# Changes to a minibinder against a putative single-stranded DNA-binding protein

The target is a putative single-stranded DNA-binding protein from a viral metagenome.

Target sequence: MPSLNKWEIIGHLGSEPEMRFTPSGAPVTSFNIATNYGYGERKETVWARVTCWNKQAEFANQYGSKGSLARVEGEARMTSYENKEGETRYNLELTAREVMFLDKRKQEETTEDEGEF

Starting binder: GVKEALNKIEKVLKKYFKDYEDVLDQIKKALKDLKNGKEIEFKIKGKDKNGRKLKVDVQLEKEDDEYGIGADIYYEDDEDDSLLAMMINAKDD

Computed backbone of the complex, before any changes:
Amino acid sequence: MPSLNKWEIIGHLGSEPEMRFTPSGAPVTSFNIATNYGYGERKETVWARVTCWNKQAEFANQYGSKGSLARVEGEARMTSYENKEGETRYNLELTAREVMFLDKRKQEETTEDEGEF
Amino acid sequence: GVKEALNKIEKVLKKYFKDYEDVLDQIKKALKDLKNGKEIEFKIKGKDKNGRKLKVDVQLEKEDDEYGIGADIYYEDDEDDSLLAMMINAKDD
Repeated sequence: MPSLNKWEIIGHLGSEPEMRFTPSGAPVTSFNIATNYGYGERKETVWARVTCWNKQAEFANQYGSKGSLARVEGEARMTSYENKEGETRYNLELTAREVMFLDKRKQEETTEDEGEF
Repeated sequence: GVKEALNKIEKVLKKYFKDYEDVLDQIKKALKDLKNGKEIEFKIKGKDKNGRKLKVDVQLEKEDDEYGIGADIYYEDDEDDSLLAMMINAKDD
């Protein structure tokens, strides 16, 4: 059976990219991205957690920052976890194949005082 | 695949560079010559549709059957501002 799993969005980063390393030393960078669904009064914000691996992880960490406009394409999955109250929560996750930052000044790492998410 | 990734690169280059085909050809040549386990970085000069000087910093990597293709487009006189920066992971065709 052939399969296709492709999710492509344009949105703004809601958090600074966070780079970490797996036990085997592979770099991985994560960030939240917000996009819109619908129009007008029915417009909804859709959040996805983007994961970038290896060279792309380094790239996202270097070029991305909170508020950056980005286009991301990759594989989508829904994951779940149990919160402190024992409730199942769900995340929309996107493992990136393509990451693009649009019309953005290359930014230094700076601390933002505002917590928006 | 790599062909799809190069098509995406082509569309981006076409948006910014007047002579985007020359830029794309240089990237294709570099990718063809890239050996397994190697990465290279280089810069290509060009101009936008109004004659303003552009550059693209290209980063290419090959590991087994997977390629990394990165591009950072900016004006030559404003190197701190990316117009667009992208990285594509693509499997060999």

All structures and outcomes here come from computation, not from experiment.

## Trial 1: Leu83Phe, Met87Ile

Should the binder carry phenylalanine in place of Leu83 and isoleucine in place of Met87, its predicted affinity falls sharply. Both original residues sit on the binder's fourth strand, which pairs backbone to backbone with the target, and Met87 also rests against target Gln56 and Phe59. The variant cannot be placed reliably, so contacts cannot assign blame. The starting design remains the running best.

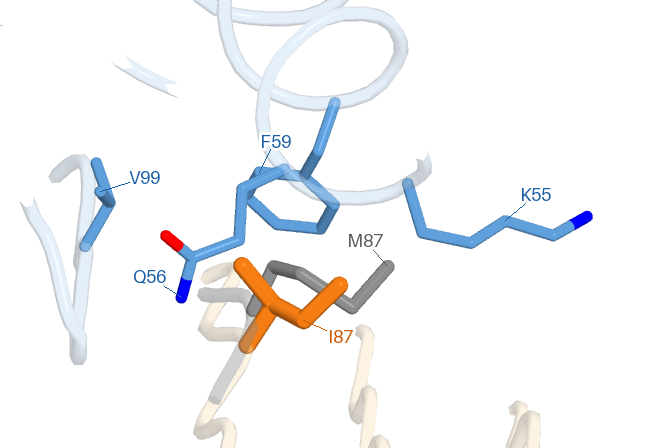
Isoleucine (orange) in place of binder Met87 (gray), with target Lys55, Gln56, Phe59 and Val99 in blue. Dashes in these pictures mark polar contacts in a single prediction; the discussion ignores those that don't recur across predictions.

## Trial 2: Ala85Gly

Glycine in place of binder Ala85 is predicted to be an affinity-reducing change. The backbone hydrogen bond to target Phe101 survives, but contact with target Phe59 and Tyr63 disappears. Alanine's methyl probably fills a small space against those rings, and glycine may also loosen the strand.

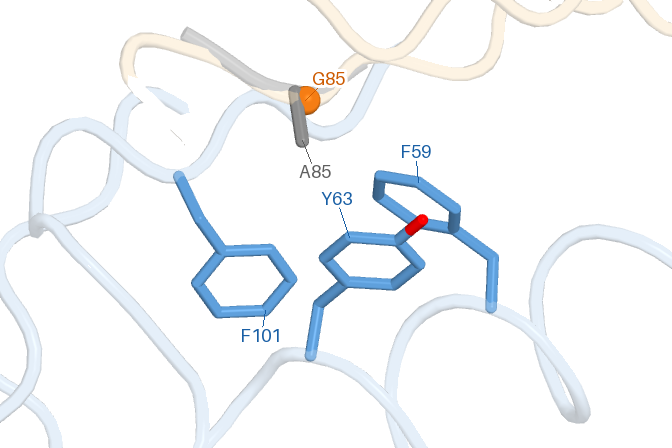
Glycine in place of binder Ala85, with target Phe59, Tyr63 and Phe101.

## Trial 3: Ala85Lys, Met86Val, Asn89Lys

Lysine in place of Ala85, valine in place of Met86 and lysine in place of Asn89 make the binder's modelled binding far worse. No dependable complex emerges. Previously, Met86 lies against target Glu98 and Met100, and Asn89 against target Gln56. A long, charged side chain in alanine's aromatic niche is a plausible culprit, though not isolated.

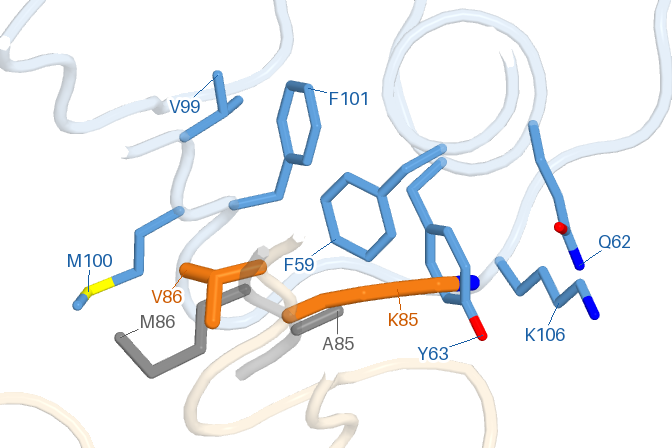
Lysine and valine in place of binder Ala85 and Met86, overlaid on the earlier pose, with target Phe59, Tyr63 and Met100.

## Trial 4: Ile88Asn

The binder takes asparagine in place of Ile88, and predicted binding improves. Either side chain touches target Glu98, while binder Lys8 and Glu39 gain packing against target Glu98 and Lys55, respectively. The benefit may come from these surrounding adjustments. This becomes the running best.

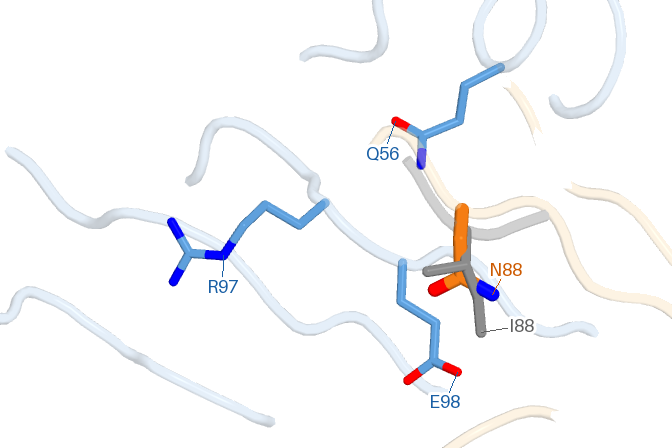
Asparagine in place of binder Ile88, with target Gln56, Arg97 and Glu98.

## Trial 5: Lys8Arg, Ser82Thr

Carrying arginine in place of Lys8 and threonine in place of Ser82, the binder is expected to match the running best, which stays. From the first helix, arginine keeps the salt bridge to target Glu98 and trades target Glu73 for Glu8, but approaches the target's positive Lys6 and Arg71. Gains and losses may cancel. Threonine preserves the loop's backbone bond to target Lys104.

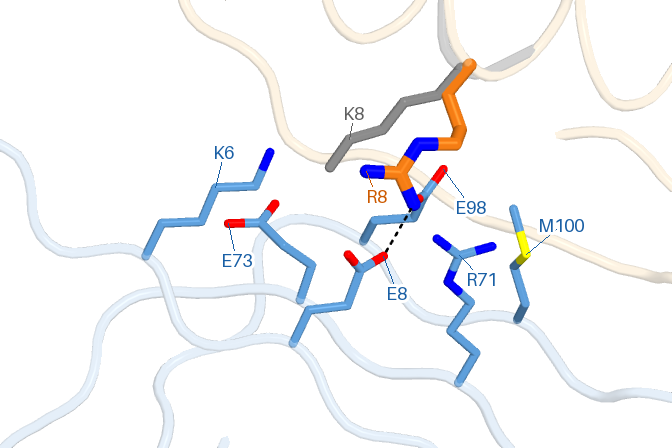
Arginine in place of binder Lys8, with target Lys6, Glu8, Arg71, Glu73 and Glu98.

## Trial 6: Lys8Gln, Gln59Glu, Met86Arg

If the binder receives glutamine in place of Lys8, glutamate in place of Gln59 and arginine in place of Met86, the computed verdict is severe impairment. Gln59 ordinarily touches target Lys55 from the second strand, but the variant's placement is uncertain. Losing Lys8's salt bridges or putting charge beside target Met100 could each contribute.

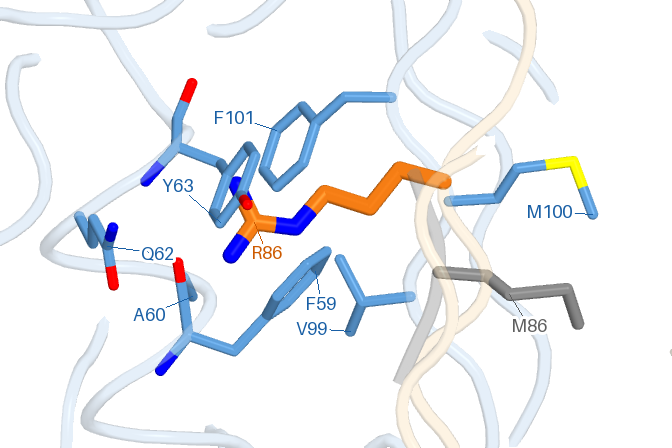
Arginine in place of binder Met86, overlaid on the earlier pose, with target Val99, Met100 and Phe101.

## Trial 7: Ser82Thr, Met87Phe

Should the binder carry threonine in place of Ser82 and phenylalanine in place of Met87, its predicted affinity drops steeply. Met87 nestles against target Lys55, Gln56 and Phe59, and a rigid ring may fit poorly in this particular design. With two changes and no trustworthy complex, that remains a guess.

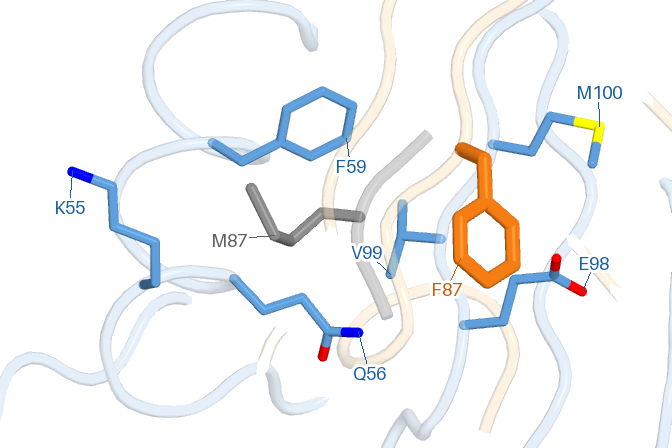
Phenylalanine in place of binder Met87, overlaid on the earlier pose, with target Lys55, Gln56 and Phe59.

## Trial 8: Leu84Ala, Asn88Ile

Alanine in place of binder Leu84, with isoleucine in place of Asn88, is predicted to enhance affinity and gives the new running best. Alanine gives up leucine's packing against target Met100 and Leu102, while binder Lys8 leaves target Glu73 for Glu8 and Arg71. Only Ala84 now differs from the start, so it accounts for the gain over that design, perhaps by letting the partners settle differently.

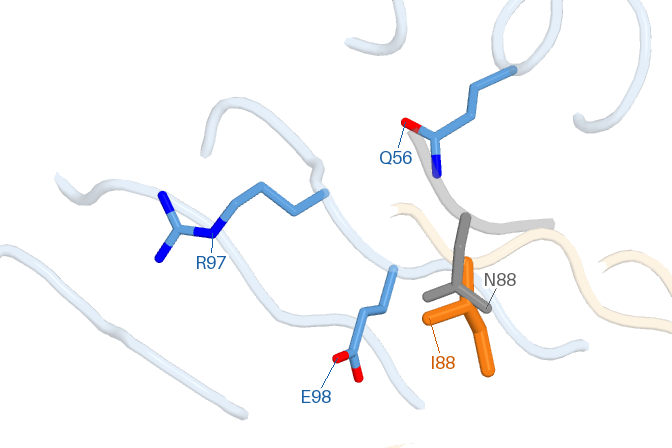
Isoleucine in place of binder Asn88, with target Gln56, Arg97 and Glu98.

## Trial 9: Ile88Asn

Asparagine in place of Ile88, now alongside Ala84, makes the binder's modelled binding far worse. Contact with target Glu98 persists, but the binder shifts and its Lys8 loses target Glu8 and Arg71. The change that helps with Leu84 thus hurts with Ala84. Possibly the strand needs one large hydrophobic residue between these two positions. Ile88 stays.

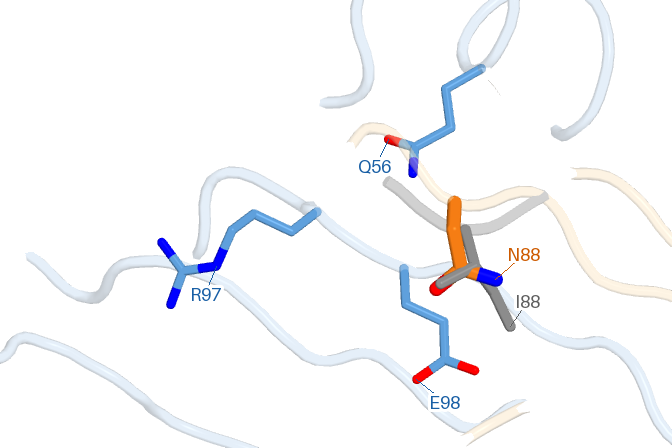
Asparagine in place of binder Ile88, with target Gln56, Arg97 and Glu98.

## Trial 10: Glu4Asp, Asp81Leu

The binder takes aspartate in place of Glu4 and leucine in place of Asp81, with no net effect on predicted binding. The shorter aspartate loses a salt bridge to target Lys6, while the loop's leucine settles against target Asp103, Lys104 and Arg105. These effects may offset each other, and neither change is kept.

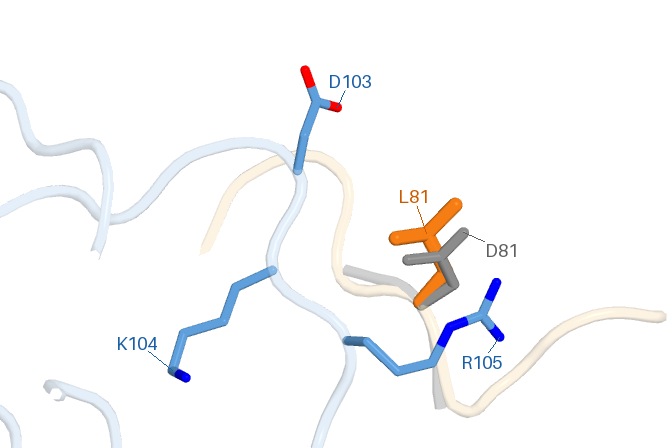
Leucine in place of binder Asp81, with the old binder overlaid on the new pose beside target Asp103, Lys104 and Arg105.

## Trial 11: Leu83Asn, Ala85Leu, Met87Val

Carrying asparagine in place of Leu83, leucine in place of Ala85 and valine in place of Met87, the binder is expected to bind far more weakly than the running best. All three positions normally bond to the target's backbone, and the variant finds no convincing placement. Leucine might crowd target Phe59 and Tyr63, and valine might lack methionine's reach.

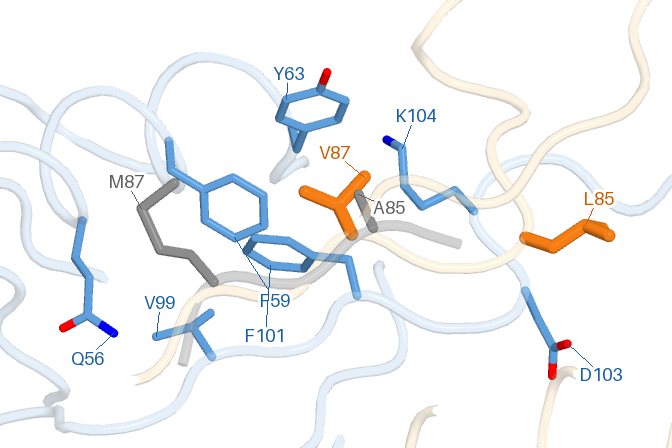
Leucine and valine in place of binder Ala85 and Met87, overlaid on the earlier pose, with target Gln56, Phe59 and Tyr63.

## Trial 12: Asp72Ala, Met87Phe

If the binder receives alanine in place of Asp72 and phenylalanine in place of Met87, the computed verdict is improvement, and both carry forward. Phenylalanine retains methionine's contacts and adds target Lys55. On the third strand, alanine still touches target Tyr63, without aspartate's hydrogen bond. A less polar surface plausibly suits this aromatic patch. The contrast with trial 7 suggests that the ring depends on its surroundings.

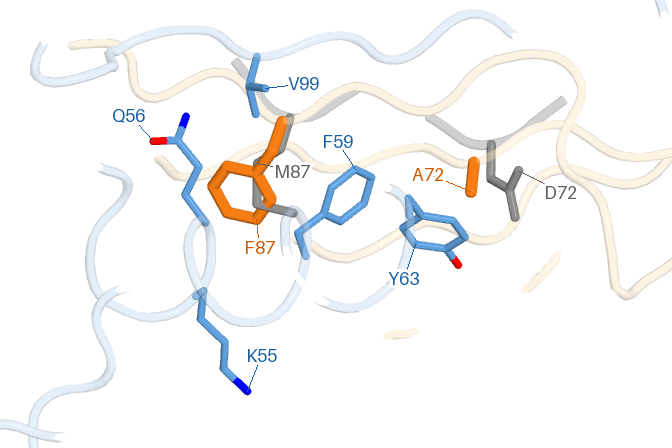
Alanine and phenylalanine in place of binder Asp72 and Met87, with target Lys55, Gln56, Phe59 and Tyr63.

## Trial 13: Ala71Glu, Met86Thr

Glutamate in place of binder Ala71, with threonine in place of Met86, is predicted to be affinity-neutral. Position 71 only grazes target Phe59 either way, and threonine still meets target Met100, so methionine's length seems unnecessary. The running best stands.

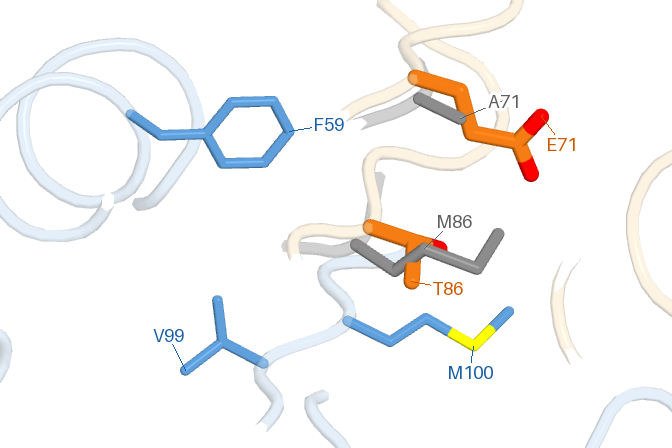
Glutamate and threonine in place of binder Ala71 and Met86, with target Phe59, Val99 and Met100.

## Trial 14: Glu39Ser, Asp78Asn

Should the binder carry serine in place of Glu39 and asparagine in place of Asp78, its predicted affinity holds steady. The first strand loses a salt bridge to target Lys55, and the loop loses one to target Lys106. Both appear dispensable, as ion pairs open to water often are. Neither change is kept.

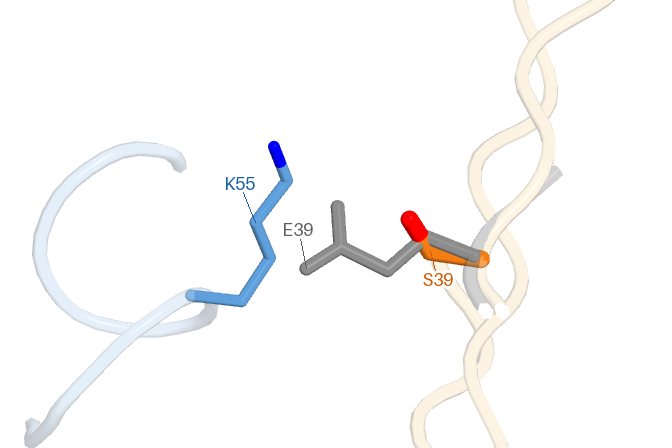
Serine in place of binder Glu39, with target Lys55.

## Trial 15: Lys8Arg, Arg52Lys

Arginine in place of Lys8 and lysine in place of Arg52 leave the binder's modelled binding about the same. Arg8 keeps the bridge to target Glu98 and reaches target Met100 and Arg71, where repulsion may offset the extra packing. Binder position 52 makes no lasting contact either way. The running best is unchanged.

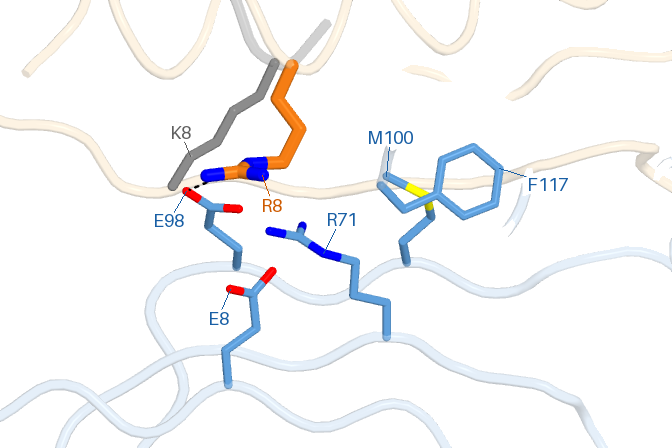
Arginine in place of binder Lys8, with target Arg71, Glu98 and Met100.

## Trial 16: Lys8Leu, Phe87Met

The binder takes leucine in place of Lys8 and methionine in place of Phe87, and a large predicted impairment follows. Leucine touches target Arg71 but cannot form the salt bridge to target Glu98, while methionine loses the ring's contact with target Lys55. Either loss could matter, and this trial cannot separate them.

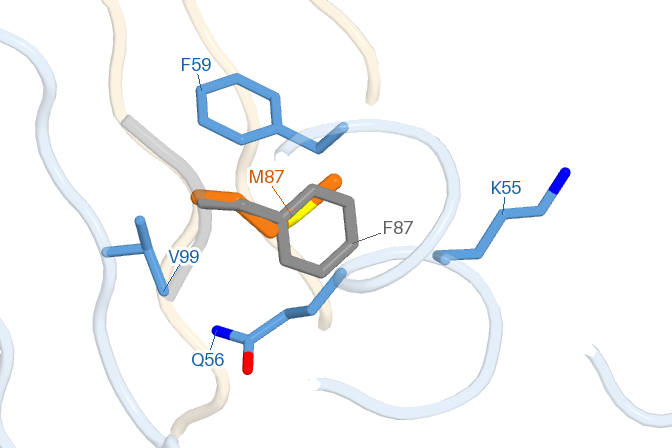
Methionine in place of binder Phe87, with target Lys55, Gln56, Phe59 and Val99.

## Trial 17: Glu39Gln, Asp78Arg, Met86Pro

Carrying glutamine in place of Glu39, arginine in place of Asp78 and proline in place of Met86, the binder is expected to bind more strongly than the running best, and replaces it. The bridges to target Lys55 and Lys106 go, but binder Asp57 gains a hydrogen bond to target Tyr63, and binder Gln59 meets target Lys55.

Proline keeps contact with target Met100. It often disrupts strands, but may be tolerated because its neighbours supply the backbone bonds to the target. No single change can take the credit.

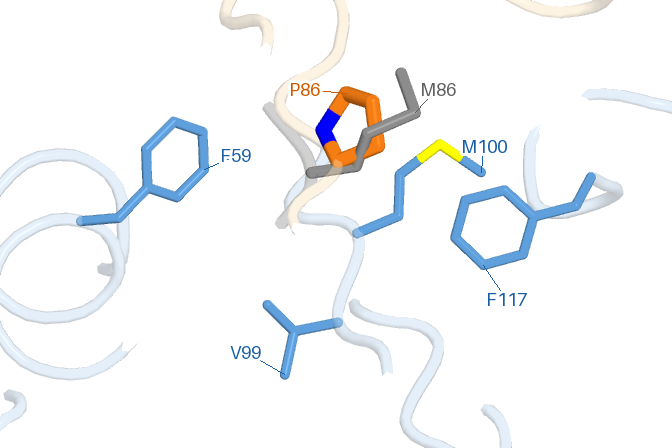
Proline in place of binder Met86, with target Phe59, Val99, Met100 and Phe117.

## Trial 18: Glu61Arg, Arg78Ile, Ile88Phe

If the binder receives arginine in place of Glu61, isoleucine in place of Arg78 and phenylalanine in place of Ile88, the computed verdict is impairment. Arg61 touches target Asn54 and Lys55 but loses glutamate's hydrogen bond to the latter's backbone. Phe88 still meets target Glu98, although binder Lys8 no longer rests against it. These losses may explain the decline, since position 78 has no steady contact either way.

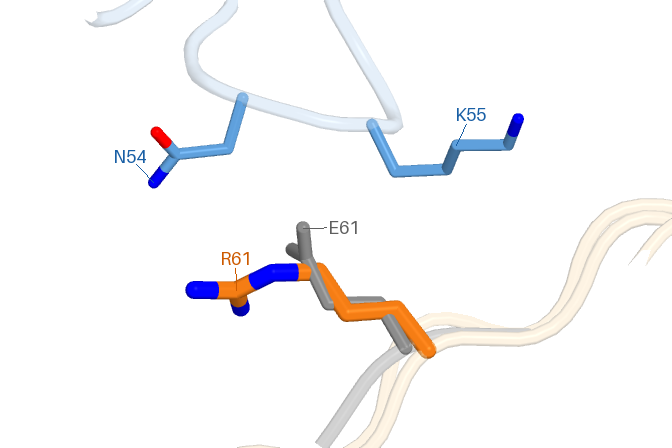
Arginine in place of binder Glu61, with target Asn54 and Lys55.

## What this target wants from a binder

The best design comes from trial 17 and is predicted to bind far better than the start, with a confidently modelled interface. It carries Gln39, Ala72, Arg78, Ala84, Pro86 and Phe87.

Final binder: GVKEALNKIEKVLKKYFKDYEDVLDQIKKALKDLKNGKQIEFKIKGKDKNGRKLKVDVQLEKEDDEYGIGAAIYYEDREDDSLAAPFINAKDD

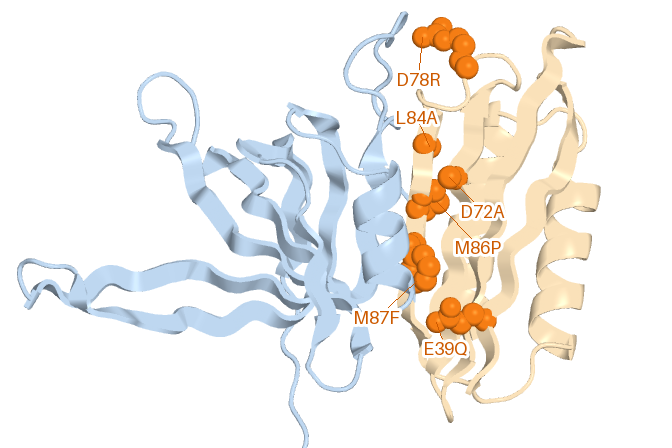
The final complex, with the target pale blue, the binder pale orange and side chains that differ from the start as orange spheres.

The predictions favor a binder strand whose positions 85, 87 and 89 pair with the backbone of target Phe101, Val99 and Arg97. Against the target helix bearing Lys55, Phe59 and Tyr63, they favor a small alanine at 85 and phenylalanine at 87 together with alanine at 72. Polar binder residues Asp57, Gln59, Glu61 and Asn89 add hydrogen bonds around that patch.

On the strand's other face, the preferred pairing is Ala84 with Ile88, while position 86 can meet target Met100 with methionine, threonine or proline. Lysine or arginine at binder position 8 supplies a positive partner for target Glu98, whereas the salt bridges from positions 39 and 78 look optional.

The predictions disfavor glycine at 85 and Asn88 combined with Ala84. Bulky residues at 85, beta-branched residues at 87 and uncharged residues at 8 also look risky, although each appears only alongside other changes.